# Nanobody designs against Aste57867_19353 from Saprolegniaceae

Target, the Aste57867_19353 protein: MKRAEAIEYFQGRCARNPCDEDALHNLSVLYKSMGDMDQYQRYARMALLSNRGTHEHANELGLALMAQGKFDQAADQFQSALAANPSYGPSHMNLSALKARRGLYREALTHAEDALKCMPEDVPALRNMGKILDMLGRTQDAVAVNKRALALAPTDAALAHKISLQSVSRGENAQAHAHYDQYRRILGKKVDLKI

Starting nanobody, numbered sequentially along the chain: ELQLVESGGGLVQAGGSLTVSCAASGFTFSSNPTGWSRQAPGKERELVAMIGKDGLTAYADTVEGRFTISRDNAKNTLYLQMNSLKPEDTAMYYCVASVLRPGSKRGERDVYWGQGTQVTVSG

None of these binders has been made or assayed; all structures and binding effects are predictions.

## 1. p.Leu56Phe

Binder Leu56, in CDR2, rests against target Leu49. What happens with phenylalanine there?

The design ranks worse than the start, which remains the reference. No reliable pose emerges, so the contacts cannot explain why.

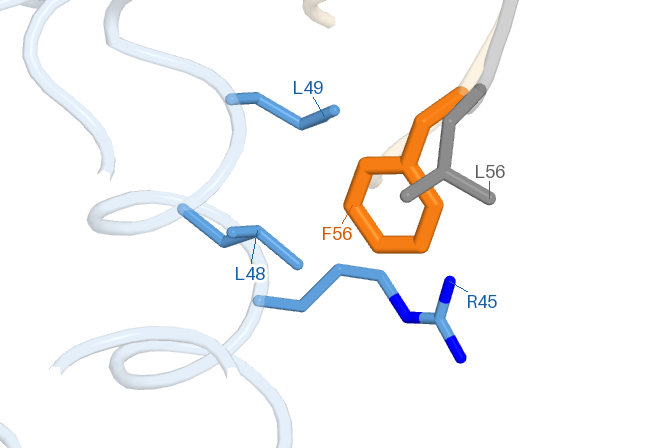
Binder p.Leu56Phe overlaid on the earlier pose, with the old side chain gray, the new one orange, and target Arg45, Leu48 and Leu49 blue. Dashes in these pictures mark polar contacts in a single prediction; some don't hold up in repeat predictions, and the text doesn't count them.

## 2. p.Pro33Asn and p.Tyr59Trp

Binder Pro33 (CDR1) contacts target Ser50, while Tyr59 (CDR2) grazes target Arg42 and Met46. How do asparagine and tryptophan fare together?

The calculation disfavors the pair, and both are dropped. The binder's placement is uncertain, and neither change can be blamed alone.

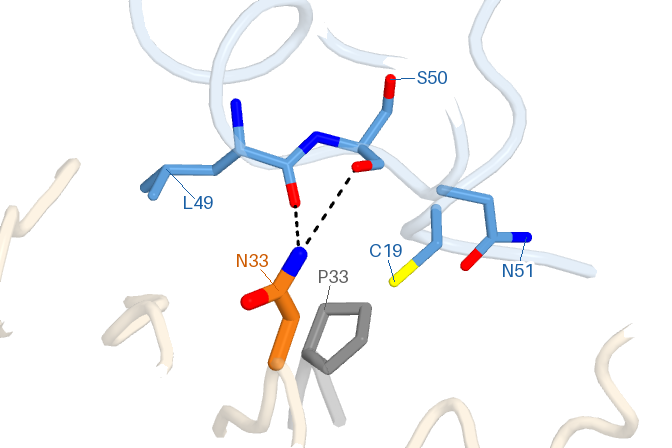
Binder p.Pro33Asn with target Cys19, Leu49, Ser50 and Asn51.

## 3. p.Arg109Thr

Binder Arg109, in CDR3, has no consistent target contact. Does replacing it with threonine matter?

This design ranks better and becomes the reference. Thr109 settles against target Asn51, and binder Ser98 gains a backbone hydrogen bond to that residue, although binder Met50 loses target Ser50. A shorter, uncharged side chain may let CDR3 approach this target loop more easily.

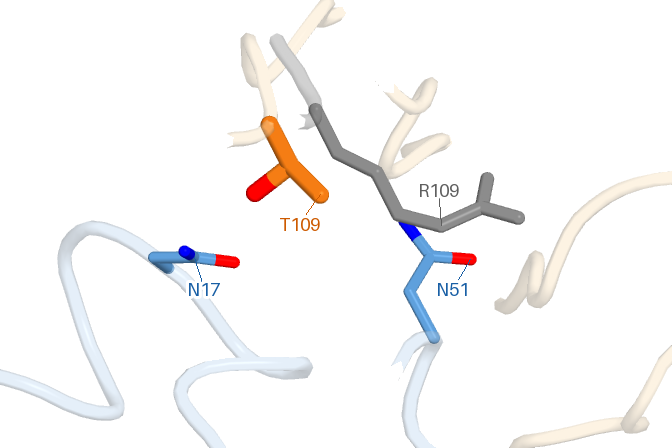
Binder p.Arg109Thr with target Asn17 and Asn51.

## 4. p.Ser98Lys

Binder Ser98, in CDR3, touches target Cys19 and makes backbone and side-chain hydrogen bonds with target Asn51. What does lysine do here?

The modelled interaction gets much weaker, so serine stays. No dependable pose is found; lysine is plausibly too long for a site suited to a small hydrogen-bonding group.

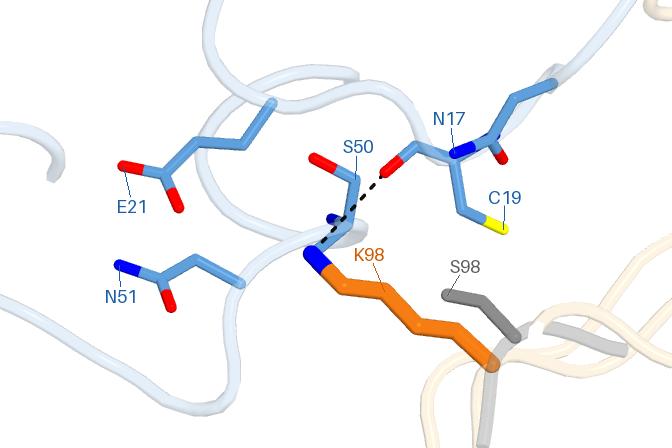
Binder p.Ser98Lys with target Asn17, Cys19, Glu21, Ser50 and Asn51.

## 5. p.Pro33Met and p.Thr57Tyr

Binder Pro33 now contacts target Cys19, Ser50 and Asn51, while Thr57 (CDR2) brushes target Arg45 and Leu49. What follows from enlarging both?

The pair comes out behind in the prediction and is set aside. Met33 keeps target Cys19 and Ser50 but trades Asn51 for Leu49, and Tyr57 remains peripheral. Binder Glu44 gains target Ala15, while binder Val111 loses target Asn17. The lost asparagine contacts may matter, but the two changes cannot be separated.

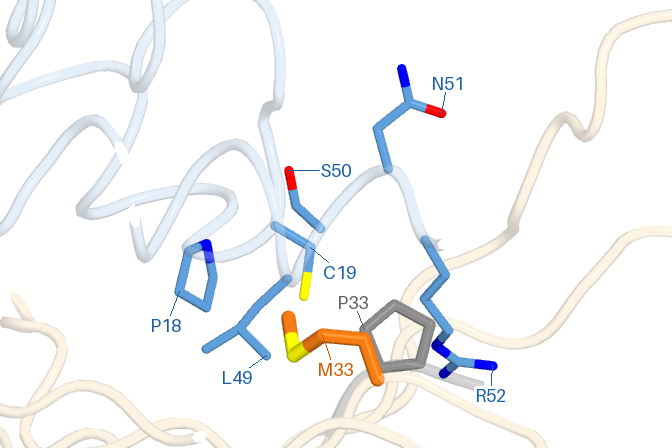
Binder p.Pro33Met with nearby target residues, including Cys19, Leu49, Ser50 and Asn51.

## 6. p.Ser98His

Can histidine stand in for binder Ser98 against target Cys19 and Asn51?

It is computed to be strongly unfavorable and is not kept. The pose is unresolved, but a second bulky replacement faring poorly suggests limited room.

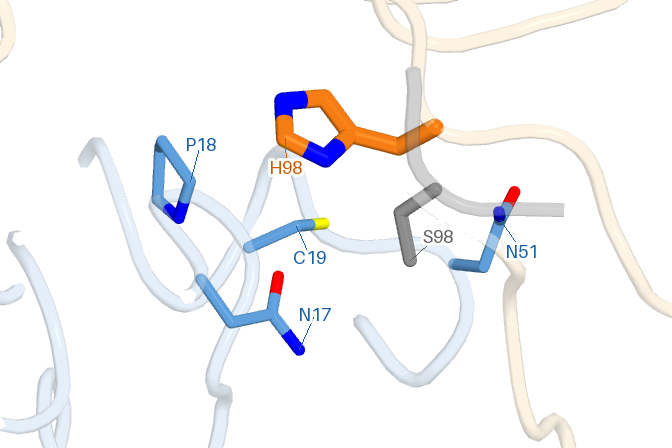
Binder p.Ser98His with target Asn17, Pro18, Cys19 and Asn51.

## 7. p.Gly52Ala and p.Thr57Ser

In CDR2, binder Gly52 lightly touches target Leu49, and Thr57 skims target Arg45 and Leu49. What if the first gains a methyl group and the second loses one?

The design ranks far worse and is discarded, with no trustworthy pose to inspect. The loop may need glycine's compactness or threonine's branching; neither change is tried alone.

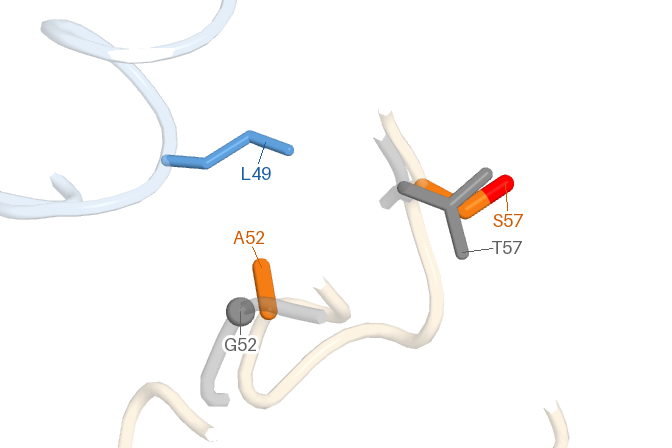
Binder p.Gly52Ala and p.Thr57Ser with target Leu49.

## 8. p.Tyr59Arg

In the reference, binder Tyr59 makes a backbone hydrogen bond to target Arg42. How does arginine compare?

The change is computed to be unfavorable, so tyrosine remains. The hydrogen bond survives, leaving the contacts uninformative. One possibility is that added positive charge is repelled by target Arg42 and Arg45.

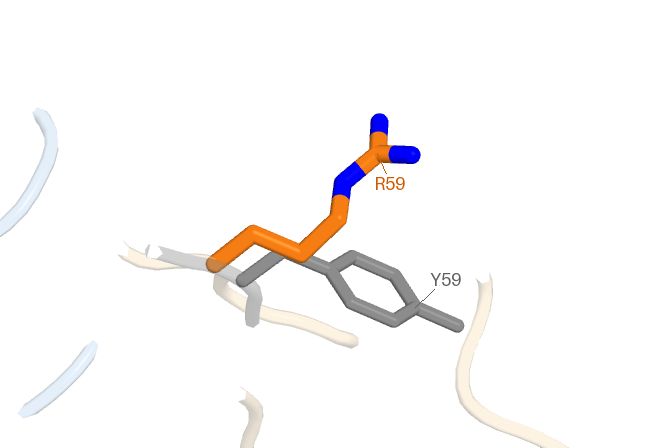
Binder p.Tyr59Arg, with no target residue near enough to draw.

## 9. p.Val96Tyr

Binder Val96, in CDR3, lies against target Pro18. What is the effect of tyrosine?

It comes out ahead in the prediction and joins the reference. Tyr96 reaches both target Pro18 and Cys19, so its broad ring probably covers this loop more fully. That apparently offsets binder Pro33 losing target Cys19, binder Leu47 losing target Pro18, and binder Ser98 losing its backbone bond to target Asn51.

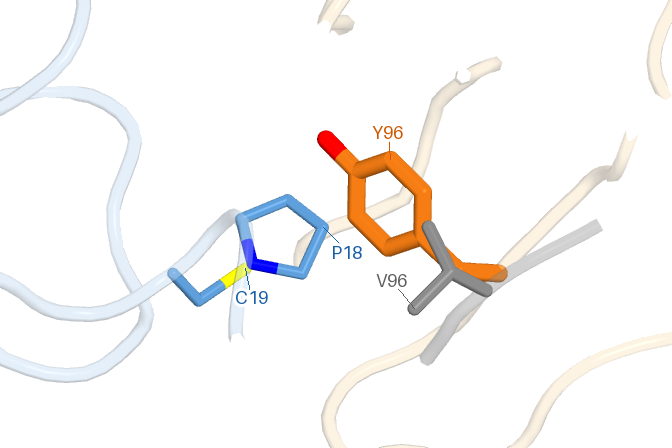
Binder p.Val96Tyr with target Pro18 and Cys19.

## 10. p.Tyr59Asp

Binder Tyr59 still has its backbone bond to target Arg42. What does a negative side chain bring?

The ranking is essentially unchanged, and the reference stands. Asp59 keeps the bond, but binder Glu64 loses its salt bridge to target Arg42, perhaps cancelling any added attraction.

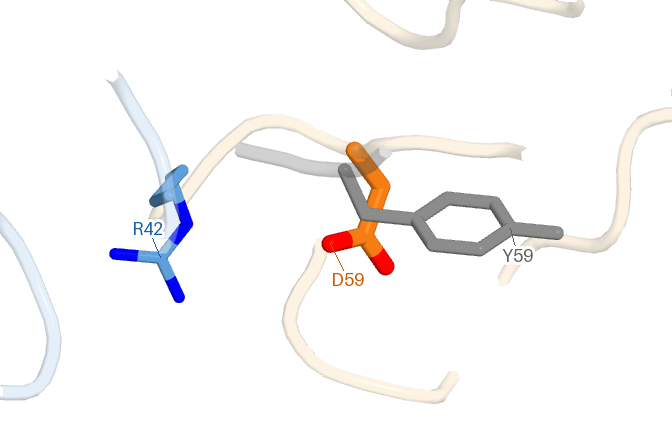
Binder p.Tyr59Asp with target Arg42.

## 11. p.Tyr59Ile

What if binder Tyr59, with that same bond to target Arg42, becomes a branched, nonpolar isoleucine?

The prediction is about level, so tyrosine stays. Ile59 only grazes target Arg42 and Met46, suggesting that neither the ring nor the bond is essential.

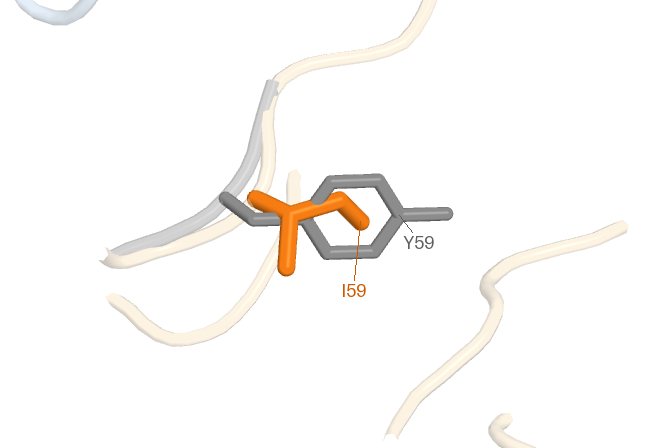
Binder p.Tyr59Ile, with no target residue within drawing range.

## 12. p.Val111Tyr

Binder Val111, in CDR3, sits against target Asn17. How does an aromatic ring fare here?

The design ranks about the same and is not adopted. Tyr111 retains the contact, binder Leu47 regains target Pro18, and binder Ser98 gains a hydrogen bond to target Asn51. The contacts do not explain why these additions bring no advantage.

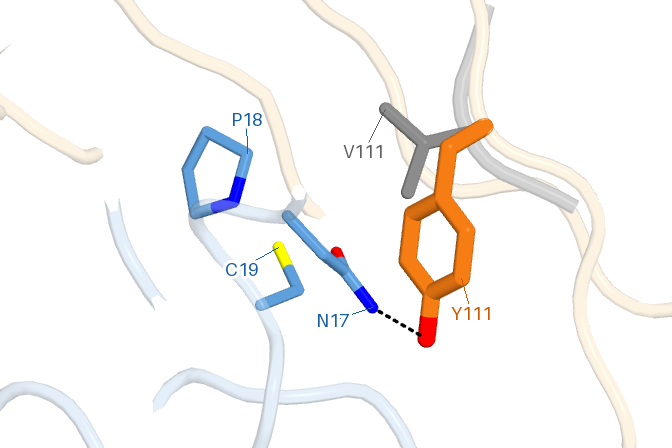
Binder p.Val111Tyr with target Asn17, Pro18 and Cys19.

## 13. p.Thr109Gly

In the current reference, binder Thr109 has no persistent target contact. What happens without its side chain?

The change is computed to be roughly neutral, and threonine is retained. Gly109 just brushes target Arg52. The gain in design 3 may therefore owe more to removing arginine than to adding threonine.

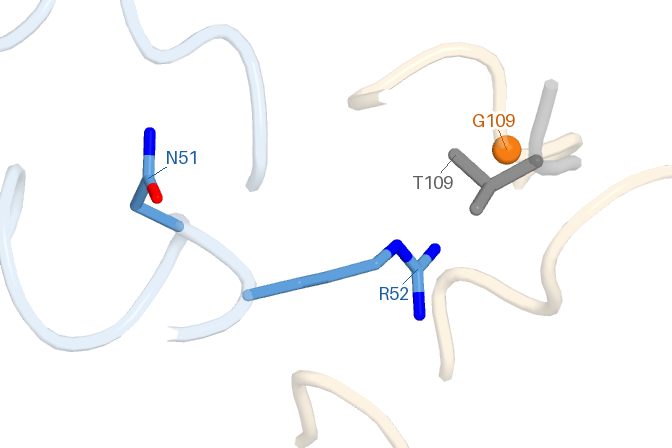
Binder p.Thr109Gly with target Asn51 and Arg52.

## 14. p.Leu100Asp and p.Gly107Asn

Neither Leu100 nor Gly107, in the binder's CDR3, steadily contacts the target. What comes of installing aspartate and asparagine?

The modelled interaction gets stronger, and both changes enter the reference. Asp100 forms a salt bridge with target Arg52, while Asn107 lies against that arginine and makes a backbone hydrogen bond to it. Binder Ser98 recovers its hydrogen bonds to target Asn51 and binder Leu47 regains target Pro18, though binder Tyr96 loses target Cys19. Engaging the positive Arg52 is the likely benefit, with credit belonging to the pair.

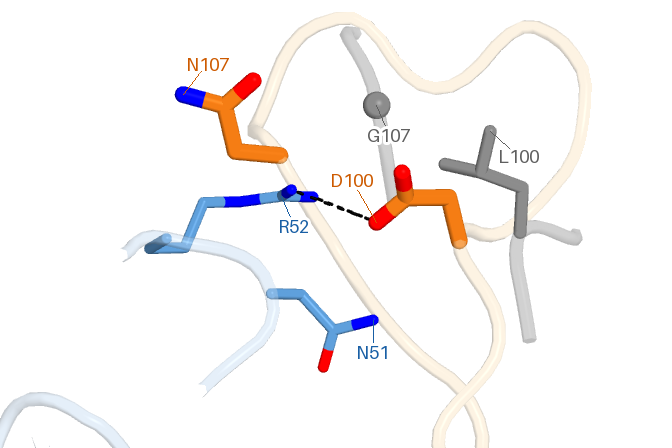
Binder p.Leu100Asp and p.Gly107Asn with target Asn51 and Arg52.

## 15. p.Ser98His

Binder Ser98 contacts target Cys19 and bonds to target Asn51. How does histidine fare in the altered CDR3?

It is disfavored by the calculation, and serine stays. His98 keeps target Cys19 but exchanges the Asn51 bonds for a backbone bond to target Arg52. Binder Tyr96 regains target Cys19, while binder Leu47, Thr109 and Val111 lose target Pro18, Asn51 and Asn17, respectively. The ring probably displaces its neighbors.

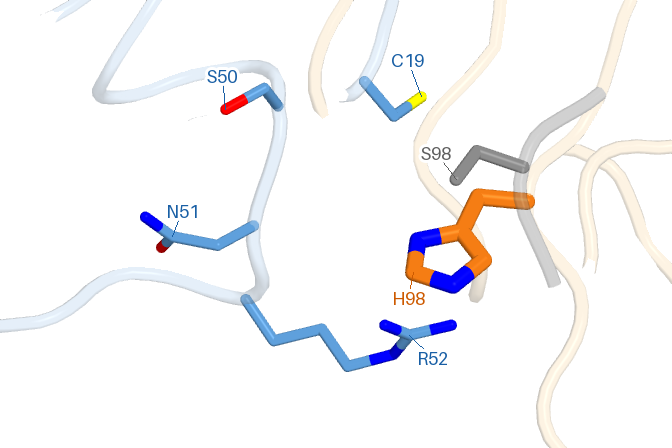
Binder p.Ser98His with target Cys19, Ser50, Asn51 and Arg52.

## 16. p.Leu56Tyr and p.Val111Ile

Binder Leu56 meets target Leu49, and binder Val111 meets target Asn17. What do tyrosine and isoleucine do together?

The design roughly ties with the reference in the prediction, and neither change is kept. Tyr56 only skims target Leu49, whereas Ile111 contacts target Asn17 and Pro18, and binder Tyr96 regains target Cys19. A loss in CDR2 may balance gains in CDR3.

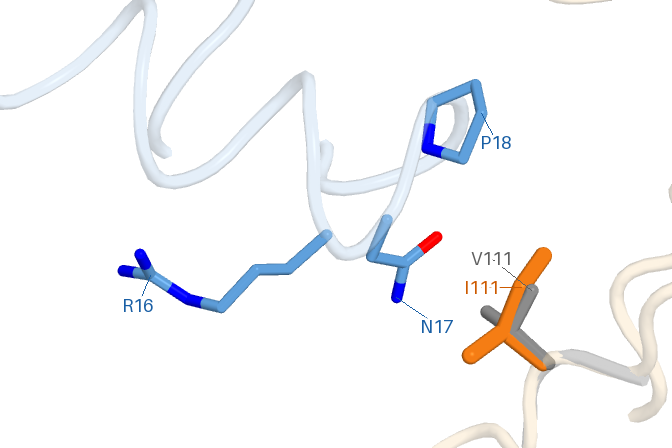
Binder p.Val111Ile with target Arg16, Asn17 and Pro18.

## 17. p.Asn107Glu

Binder Asn107 rests on target Arg52 and shares a backbone hydrogen bond with it. How does glutamate compare?

The modelled interaction holds about steady, so asparagine remains. Glu107 makes only glancing contact with target Arg52; longer-range charge attraction may compensate for the looser fit.

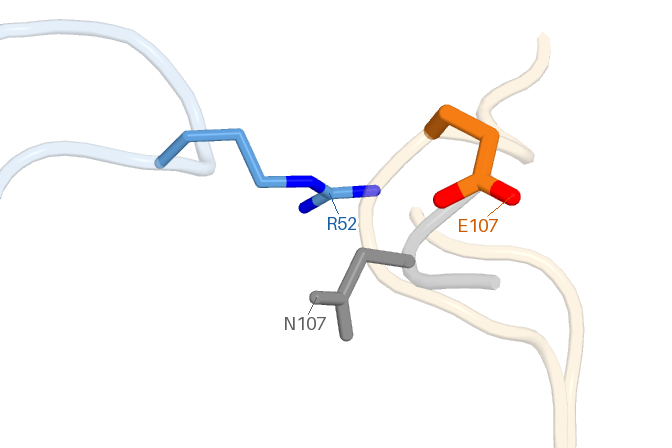
Binder p.Asn107Glu with target Arg52.

## What the target wants

Design 14 is the best overall, carrying p.Val96Tyr, p.Leu100Asp, p.Gly107Asn and p.Arg109Thr. It ranks far better than the start, and its interface is predicted with moderate confidence.

Final sequence: ELQLVESGGGLVQAGGSLTVSCAASGFTFSSNPTGWSRQAPGKERELVAMIGKDGLTAYADTVEGRFTISRDNAKNTLYLQMNSLKPEDTAMYYCYASVDRPGSKRNETDVYWGQGTQVTVSG

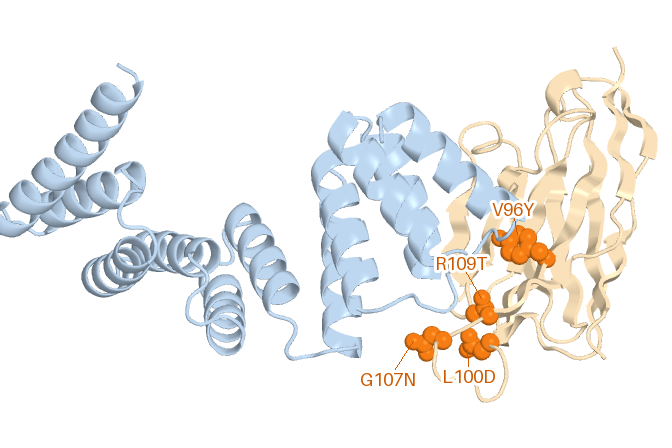
The final complex, with the target pale blue, the binder pale orange and side chains that differ from the start as orange spheres.

The predictions favor a CDR3 that spans the target's Asn17–Cys19 and Ser50–Arg52 loops. On the binder, that means an aromatic Tyr96 over target Pro18, a small polar Ser98 bonding to target Asn51, and acidic Asp100 together with polar Asn107 at target Arg52. Binder position 109 does best small and uncharged, while 111 tolerates larger side chains.

The favored design also keeps its contacts with the target's helical surface. Nonpolar binder Leu47, Met50, Leu56 and Ala58 cover the patch around target Met46 and Leu49, and acidic binder Asp61 and Glu64 meet target Arg42.

The predictions disfavor bulky residues at binder position 98, arginine at 59 or 109, and phenylalanine at 56. They also argue for leaving binder Pro33, Gly52 and Thr57 alone, although that evidence comes only from paired changes.